# Editing a minibinder against PTS sugar transporter subunit IIA

How does a small protein cover a surface where greasy and polar groups lie side by side? This site on PTS sugar transporter subunit IIA mixes methionines, leucines and other hydrophobic residues with a histidine and several acidic side chains. Burying the former usually releases energy, while stripping water from the latter has a cost. Every structure and binding outcome described here is a computational prediction, and none comes from an assay.

Target sequence: MFNIKRKNKNEETIYSPAIGKVIPISEVNDAMFADKLLGDGVGIILEDDLLCSPCDGIISMIAVTKHAIGITSTIGAEIIIHVGLDTVNLNGKGFEVLVKENQKVKVGDPILKVDRVFMESKNIDLTTPMIVTNCLSFNVSIVQDKKKITYKDELLTILK

Starting minibinder, 63 residues: MKFTILERDGDRLTARIDRDDADELAQNAKGIPVVEVEGQRYAAIVTASDDPDTRNAELFRLR

Structure prediction before any mutation:
């Protein structure tokens, strides 16, 4: 007689951090992201100013220029959300960080506000990669990569 | 530019750099800054440190 158990502790869903449109990572107009040199993931075309945590976890990194936030998920995936493609040069202008390093977060918690009107006035490409940088330690599956999305939509599934 | 390695975790390094070097790195970047450490190329994201005269950098090894 067998007990068949699913191991939910080895699987984690990564949700959309934004309202917008998800695109394949290969379509991001920056070869470092598009060729997966930093890891696997998706690109997101932002349509709202608020970004939220895509998973339960801990804030592991905040760029001093506020354009990128790292989250370590509960199963240990290292996720980077990099807002825009050339945004380090803004020196934090147009970004408001809503969390602190080492803060515990849950899916949907606000993490960053992006002033998209300001960014558009500077002709900034706001394509926003979300990538798993330690993807060799996991099986990363893309759930959706060409559709309109909101915070409740699943974008990645990761398996240990 | 001089990186003092604080922590190594697989293909990820945490390093310390002089604040002026961190500012120069950010000013000269077109996209994510790329640096070479110990003969390997890394994408660099500059983060705060506990010393106002320095910064930390999270270094992600390029494949």
């Amino acid at each position: 007689m067998f007990n068949i158990k699913r191991k939910n502790k080895n699987e984690e869903t990564i949700y959309s951090p934004a309202i917008g449109k998800v695109i394949p990572i290969s379509e991001v107009n920056d070869a470092m992201f598009a060729d997966k040199l930093l890891g696997d993931g998706v690109g997101i075309i932002l349509e709202d100013d608020l970004l939220c945590s895509p998973c339960d976890g801990i804030i592991s990194m905040i760029a001093v220029t506020k354009h990128a936030i790292g989250i370590t998920s509960t199963i240990g995936a290292e996720i980077i959300i990099h807002v825009g493609l050339d945004t380090v040069n803004l020196n934090g202008k147009g970004f408001e960080v809503l969390v602190k390093e080492n803060q515990k977060v849950k899916v949907g918690d606000p993490i960053l506000k992006v002033d998209r009107v300001f960014m558009e006035s500077k002709n900034i490409d706001l394509t926003t990669p979300m990538i798993v940088t330690n993807c060799l330690s996991f099986n990363v599956s893309i759930v959706q990569d060409k559709k309109k999305i909101t915070y409740k939509d699943e974008l990645l599934t990761i398996l240990k | 530019m001089k990186f003092t390695i604080l922590e190594r975790d697989g293909d990820r390094l945490t390093a310390r750099i002089d604040r002026d070097d961190a500012d120069e790195l950010a000013q000269n970047a077109k996209g994510i800054p790329v640096v070479e450490v110990e003969g390997q190329r890394y994408a660099a994201i500059v983060t705060a440190s506990d010393d106002p005269d320095t910064r930390n950098a999270e270094l992600f090894r390029l494949r």

Each mutant is made from, and compared with, the best design so far, called the parent. Edits always refer to the binder.

1. What's the verdict on R12A? Neutral, with predicted binding about the same. On the binder's second strand, R12 forms a salt bridge with target E78, whereas alanine makes no lasting contact. The ion pair seems to add little, perhaps because water competes for both charges. The parent keeps R12.

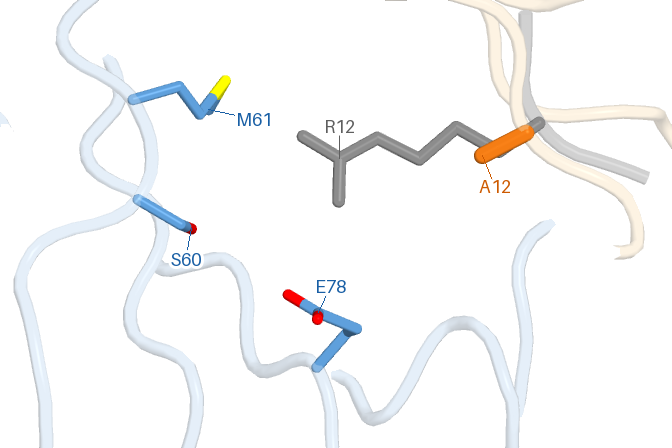
R12A beside target S60, M61 and E78, with the old side chain gray, the new one orange and target residues blue. Only one of the repeated predictions is pictured each time, with dashes for its possible hydrogen bonds; a bond that most other predictions lack is treated as absent in the text.

2. In your opinion, does A29L push affinity up or down? Neither direction, the prediction suggests. This loop alanine only grazes target D86, V88 and N89, and leucine merely brushes D86 and V88. The extra carbons apparently find nowhere to settle, and the edit is dropped.

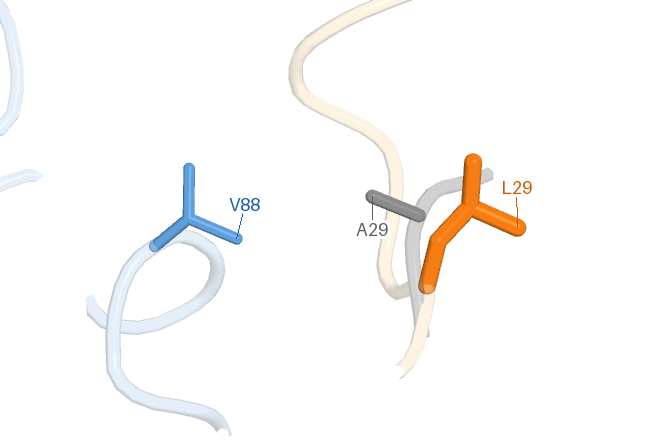
A29L next to target V88.

3. Does the binder bind the target better with I32H/R61E/R63E? No, it is predicted to bind far worse. Binder H32 keeps the loop's contacts with target M32, F33 and H82, adding a hydrogen bond to H82, and position 61 still skims target L37. Binder E63, however, loses the backbone hydrogen bond to target L37 and the packing against L37 and L136, while binder R55 leaves target V64. A polar ring among hydrophobic neighbours and a detached chain end could both hurt, but the edits are not separated. None is kept.

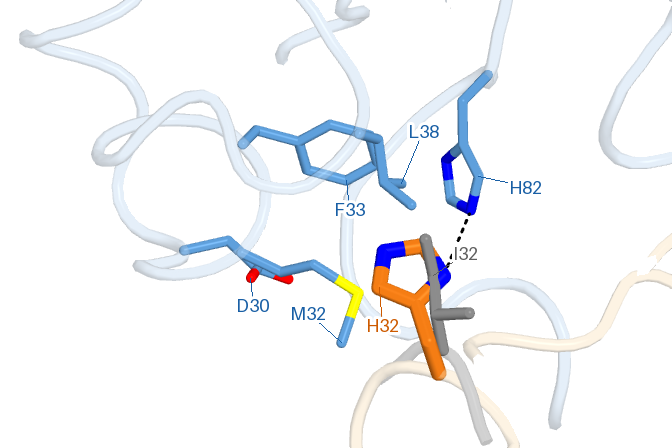
I32H among target M32, F33, L38 and H82.

4. What outcome do you predict for R63Y on complex formation? It is predicted to be essentially unaffected. At the binder's last position, tyrosine preserves the backbone hydrogen bond to target L37 and the contacts with L37 and L136. It also lies against target L38, G39 and C135 and hydrogen-bonds to the backbone of T133 and C135. These additions bring no clear gain, so R63 stays.

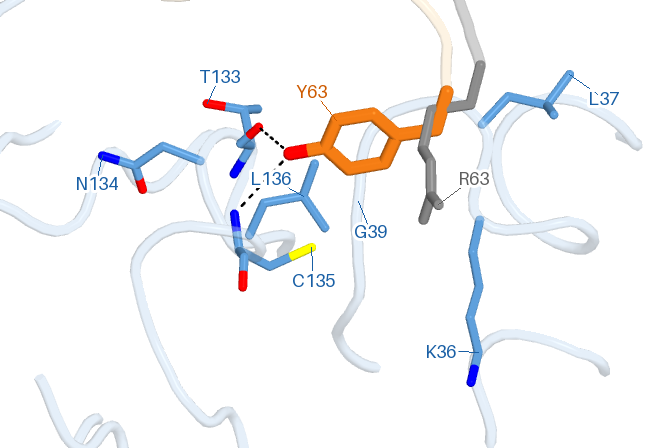
R63Y with target L37, G39, T133, C135 and L136.

5. Does F60Y leave binding intact? Yes, and it improves predicted binding. On the fifth strand, phenylalanine rests against target M61, I80 and T133; tyrosine keeps the last two and trades M61 for target L38. The hydroxyl has no identified hydrogen-bond partner, so a better-seated ring is a plausible reason. This mutant becomes the parent.

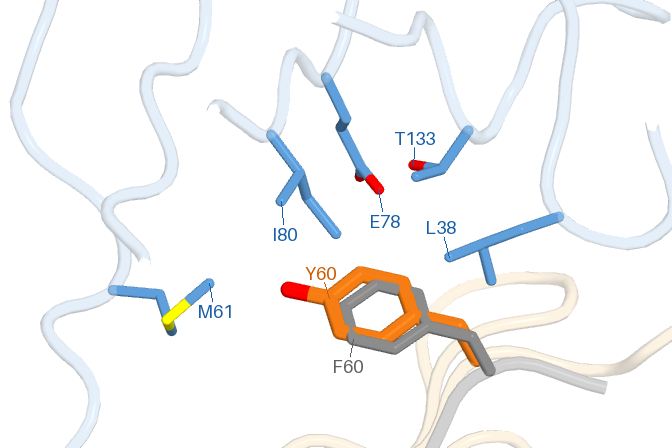
F60Y near target L38, M61, I80 and T133.

6. What's the verdict on R55G/R61E/L62M? Neutral: computed binding hardly moves. Glycine removes the fifth strand's contact with target V64, and binder E61 only brushes target L37 and L38. In the terminal loop, methionine holds target M32 and L37 as leucine does, but gives up L38. The lost contacts look dispensable, unless the edits offset one another. The parent stands.

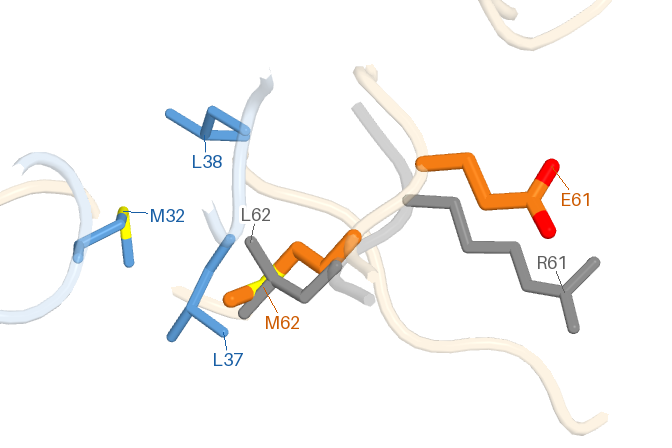
L62M and R61E beside target M32, L37 and L38.

7. Would you say I45K moves affinity up or down? Down, and steeply, in the prediction. On the fourth strand, I45 sits against target M61 and A63. The lysine mutant cannot be placed reliably on the target, so its contacts are unknown. Forcing a charge onto this hydrophobic patch is the likely problem, and I45 is retained.

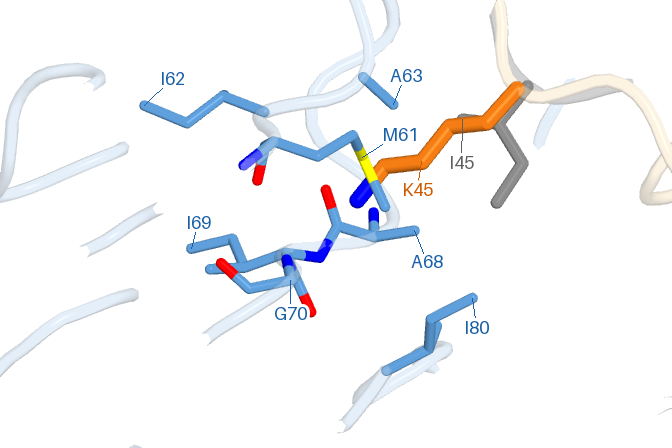
I45K laid onto the parent's pose, near target M61, A63 and I80.

8. Does the binder bind better with I32L/V46L/T47V? No, modelled binding is about the same. Binder L32 keeps target M32 and H82 but loses F33. On the fourth strand, L46 retains the backbone hydrogen bond with target V64 without valine's packing, V47 meets target M61 as threonine does, and A43 gains target M32. Small gains and losses may cancel, and the edits are set aside.

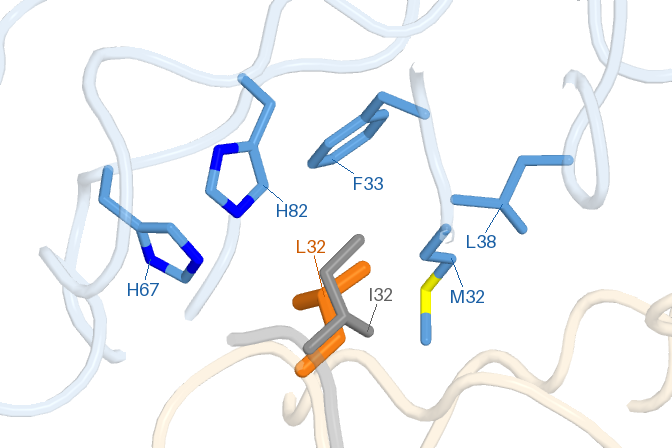
I32L among target M32, F33, L38 and H82.

9. What do you expect T47N to do to complex formation? It is predicted to be strongly disfavoured. Both residues lie against target M61, so the contacts do not explain the drop. One possibility is that threonine and valine, both branched at the beta carbon, support the fourth strand better than asparagine. T47 stays.

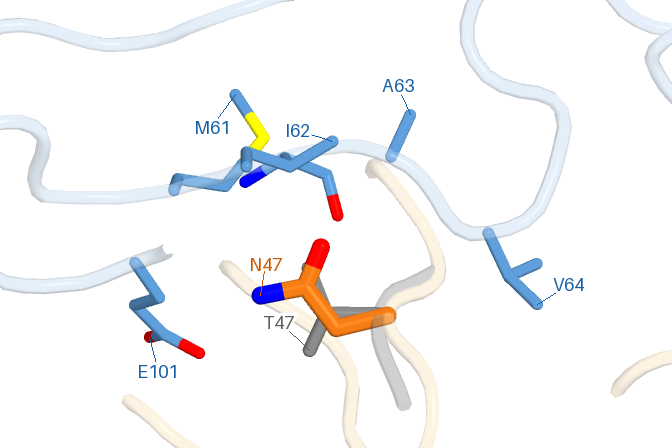
T47N alongside target M61, I62, A63 and V64.

10. Does I32M leave binding intact? Yes, predicted binding is essentially untouched. The binder's new methionine keeps isoleucine's contacts with target M32, F33 and H82 and also reaches L38, while binder A43 picks up target M32. A flexible hydrophobic chain seems to fit this loop position without offering an advantage, so the parent is unchanged.

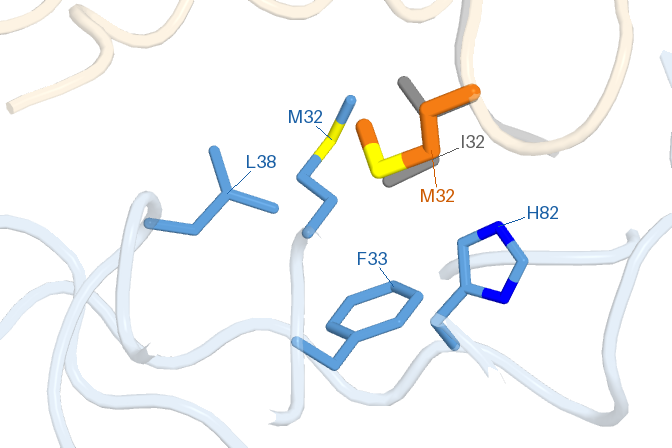
Binder edit I32M with target M32, F33, L38 and H82.

11. What's the verdict on R63L? Neutral, as modelled. Leucine keeps arginine's backbone hydrogen bond and packing with target L37, and adds target L136, which R63 does not engage in this parent. Arginine, tyrosine and leucine all preserve that bond, suggesting that the backbone matters more here than extra side-chain contact. The edit is not adopted.

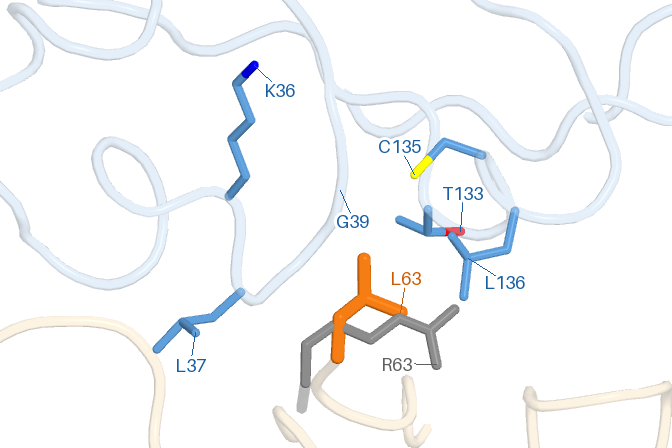
R63L near target L37, C135 and L136.

12. Which way do you think I32V/E58Q/R61K pushes affinity? Up, by prediction. Binder V32 still nestles against target M32, F33 and H82. On the fifth strand, Q58 still meets target M61, and K61, like arginine, only skims target L37. The unchanged contacts leave the gain unexplained; a smaller loop residue or the loss of a negative charge might help, but no edit is isolated. All three pass into the new parent.

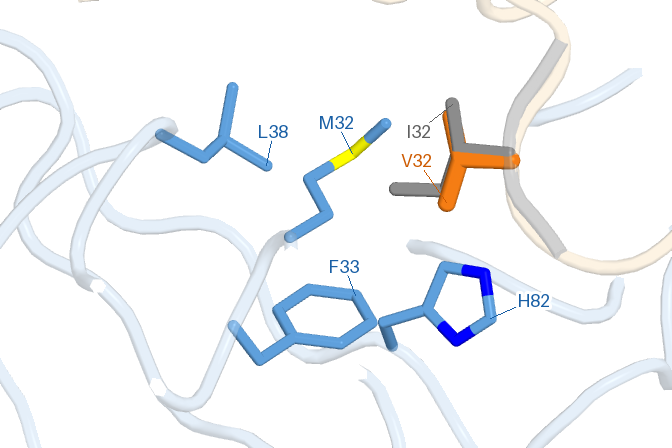
I32V beside target M32, F33, L38 and H82.

13. Does the binder hold the target better with L62N? No, predicted binding is worse. In the terminal loop, leucine covers target M32, L37 and L38, whereas asparagine scarcely reaches M32 and L37. Binder V32 also loses target M32 and H82, although binder A43 gains target L38. A short polar amide probably covers this greasy patch poorly. L62 remains.

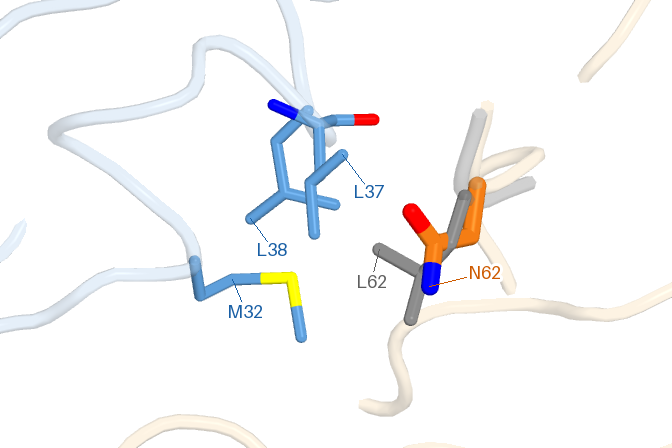
L62N with target M32, L37 and L38.

14. What is your prediction for complex formation with R12H/A29E/Y60A? It is computed to be strongly disfavoured. Binder H12 replaces the salt bridge to target E78 with packing and a hydrogen bond to target T133, while binder E29 only grazes target N89. Alanine at 60 gives up the ring's close fit against target L38, I80 and T133. Elsewhere, binder A43 and I45 gain target L38 and I80 respectively, and binder R55 loses target V64. Removing the ring is a likely cause, though it is not tested alone. The edits are discarded.

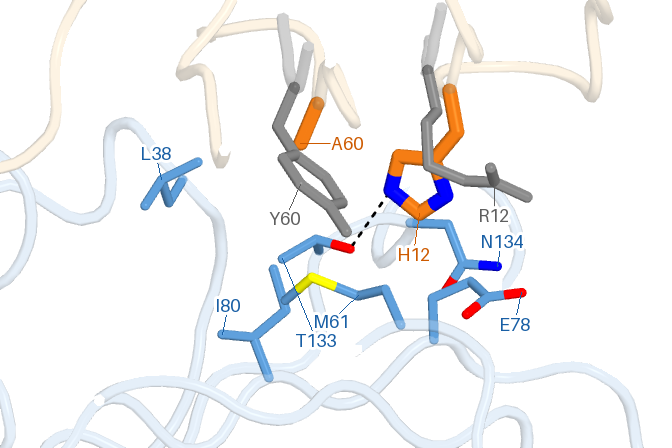
Y60A and R12H near target L38, E78, I80 and T133.

15. Does A48R/Q58R/Y60H leave binding intact? No, it severely impairs predicted binding. Loop position 48 stays at the fringe of target V64, and binder R58 keeps target M61 while adding a hydrogen bond to the backbone of target S60. Binder H60 holds target I80 but loses L38 and T133, although binder A43 and I45 again gain L38 and I80. The smaller, more polar ring may be a poor substitute for tyrosine, but the arginines could contribute too. The parent stands.

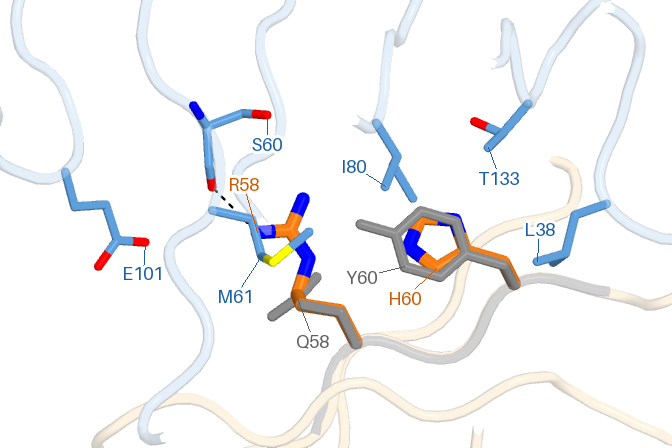
Y60H and Q58R with target L38, S60, M61, I80 and T133.

16. What's the verdict on K30H? Neutral, with little change in expected binding. Lysine and histidine each make only glancing contact with target D86, so this loop side chain probably contributes little in either form. K30 is kept.

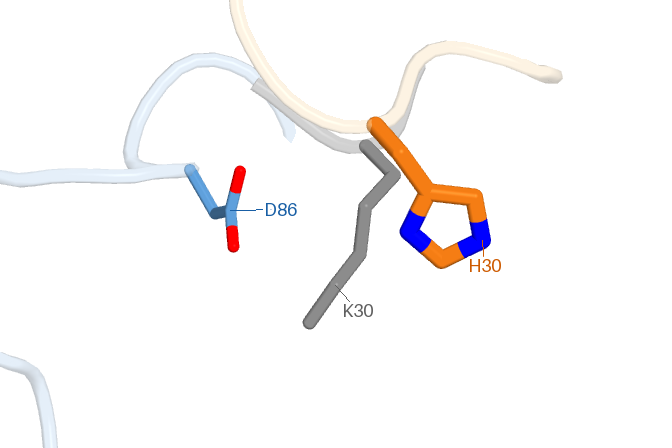
K30H next to target D86.

17. In your view, does A26I send affinity up or down? Up, according to the prediction. On the binder's first helix, alanine hardly reaches target V88 and N89, while isoleucine settles against target T65 and V88. Binder A29 and A43 gain target V88 and L38 respectively, though binder R63 loses target L136. The larger hydrophobic side chain appears to bridge a gap, and this mutant becomes the parent.

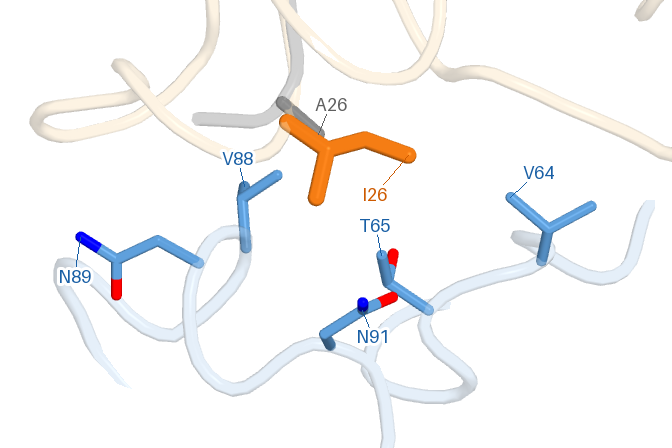
A26I among target V64, T65, V88 and N89.

18. Does the binder bind the target better with V32Y? No, it is modelled to bind worse. Tyrosine keeps valine's contacts with target M32, F33 and H82 and adds L38, but binder R55 comes away from target V64. The bulky ring in this loop may shift how the binder sits. V32 is retained.

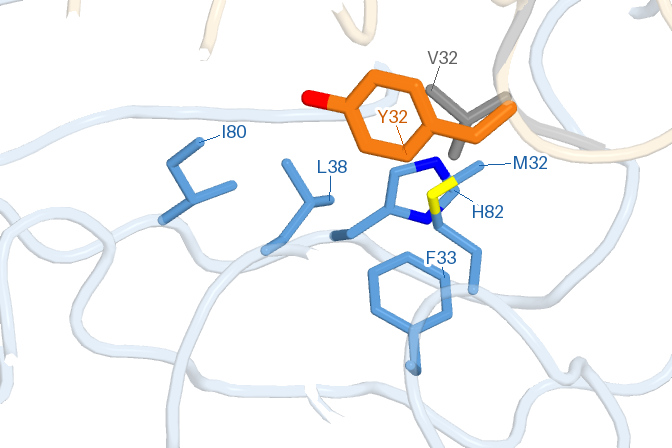
V32Y beside target M32, F33, L38 and H82.

The best design overall is mutant 17, which carries A26I/I32V/E58Q/F60Y/R61K. It is predicted to bind far better than the starting design, and its interface is modelled with confidence.

Final sequence: MKFTILERDGDRLTARIDRDDADELIQNAKGVPVVEVEGQRYAAIVTASDDPDTRNAQLYKLR

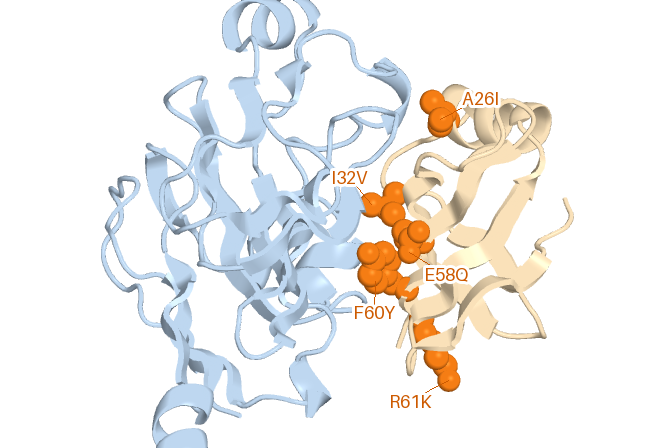
The whole final complex, with the target pale blue, the binder pale orange and side chains that differ from the start as orange spheres.

What does this target want from a binder? The predictions favour well-fitted hydrophobic side chains: I45 against target M61 and A63, L62 against target M32, L37 and L38, and I26 against target T65 and V88. At binder position 60 they favour a large aromatic ring, tyrosine over phenylalanine, facing target L38, I80 and T133. Position 32 suits valine, isoleucine or a similar nonpolar chain against target M32, F33 and H82, and position 47 appears to suit a beta-branched residue.

Backbone hydrogen bonds from binder A29, G31 and V46 to target N89, D86 and V64, respectively, complete the modelled interface. The salt bridge from binder R12 seems optional, and position 63 accepts several side chains.

The predictions argue against lysine at binder position 45, asparagine at 47 or 62, and tyrosine at 32. With less certainty, because these edits come in combinations, they also discourage alanine or histidine at 60, histidine at 32 and glutamate at 63. Added contacts alone are an unreliable guide to better predicted binding; the side chain's size and polarity must also suit the patch it covers.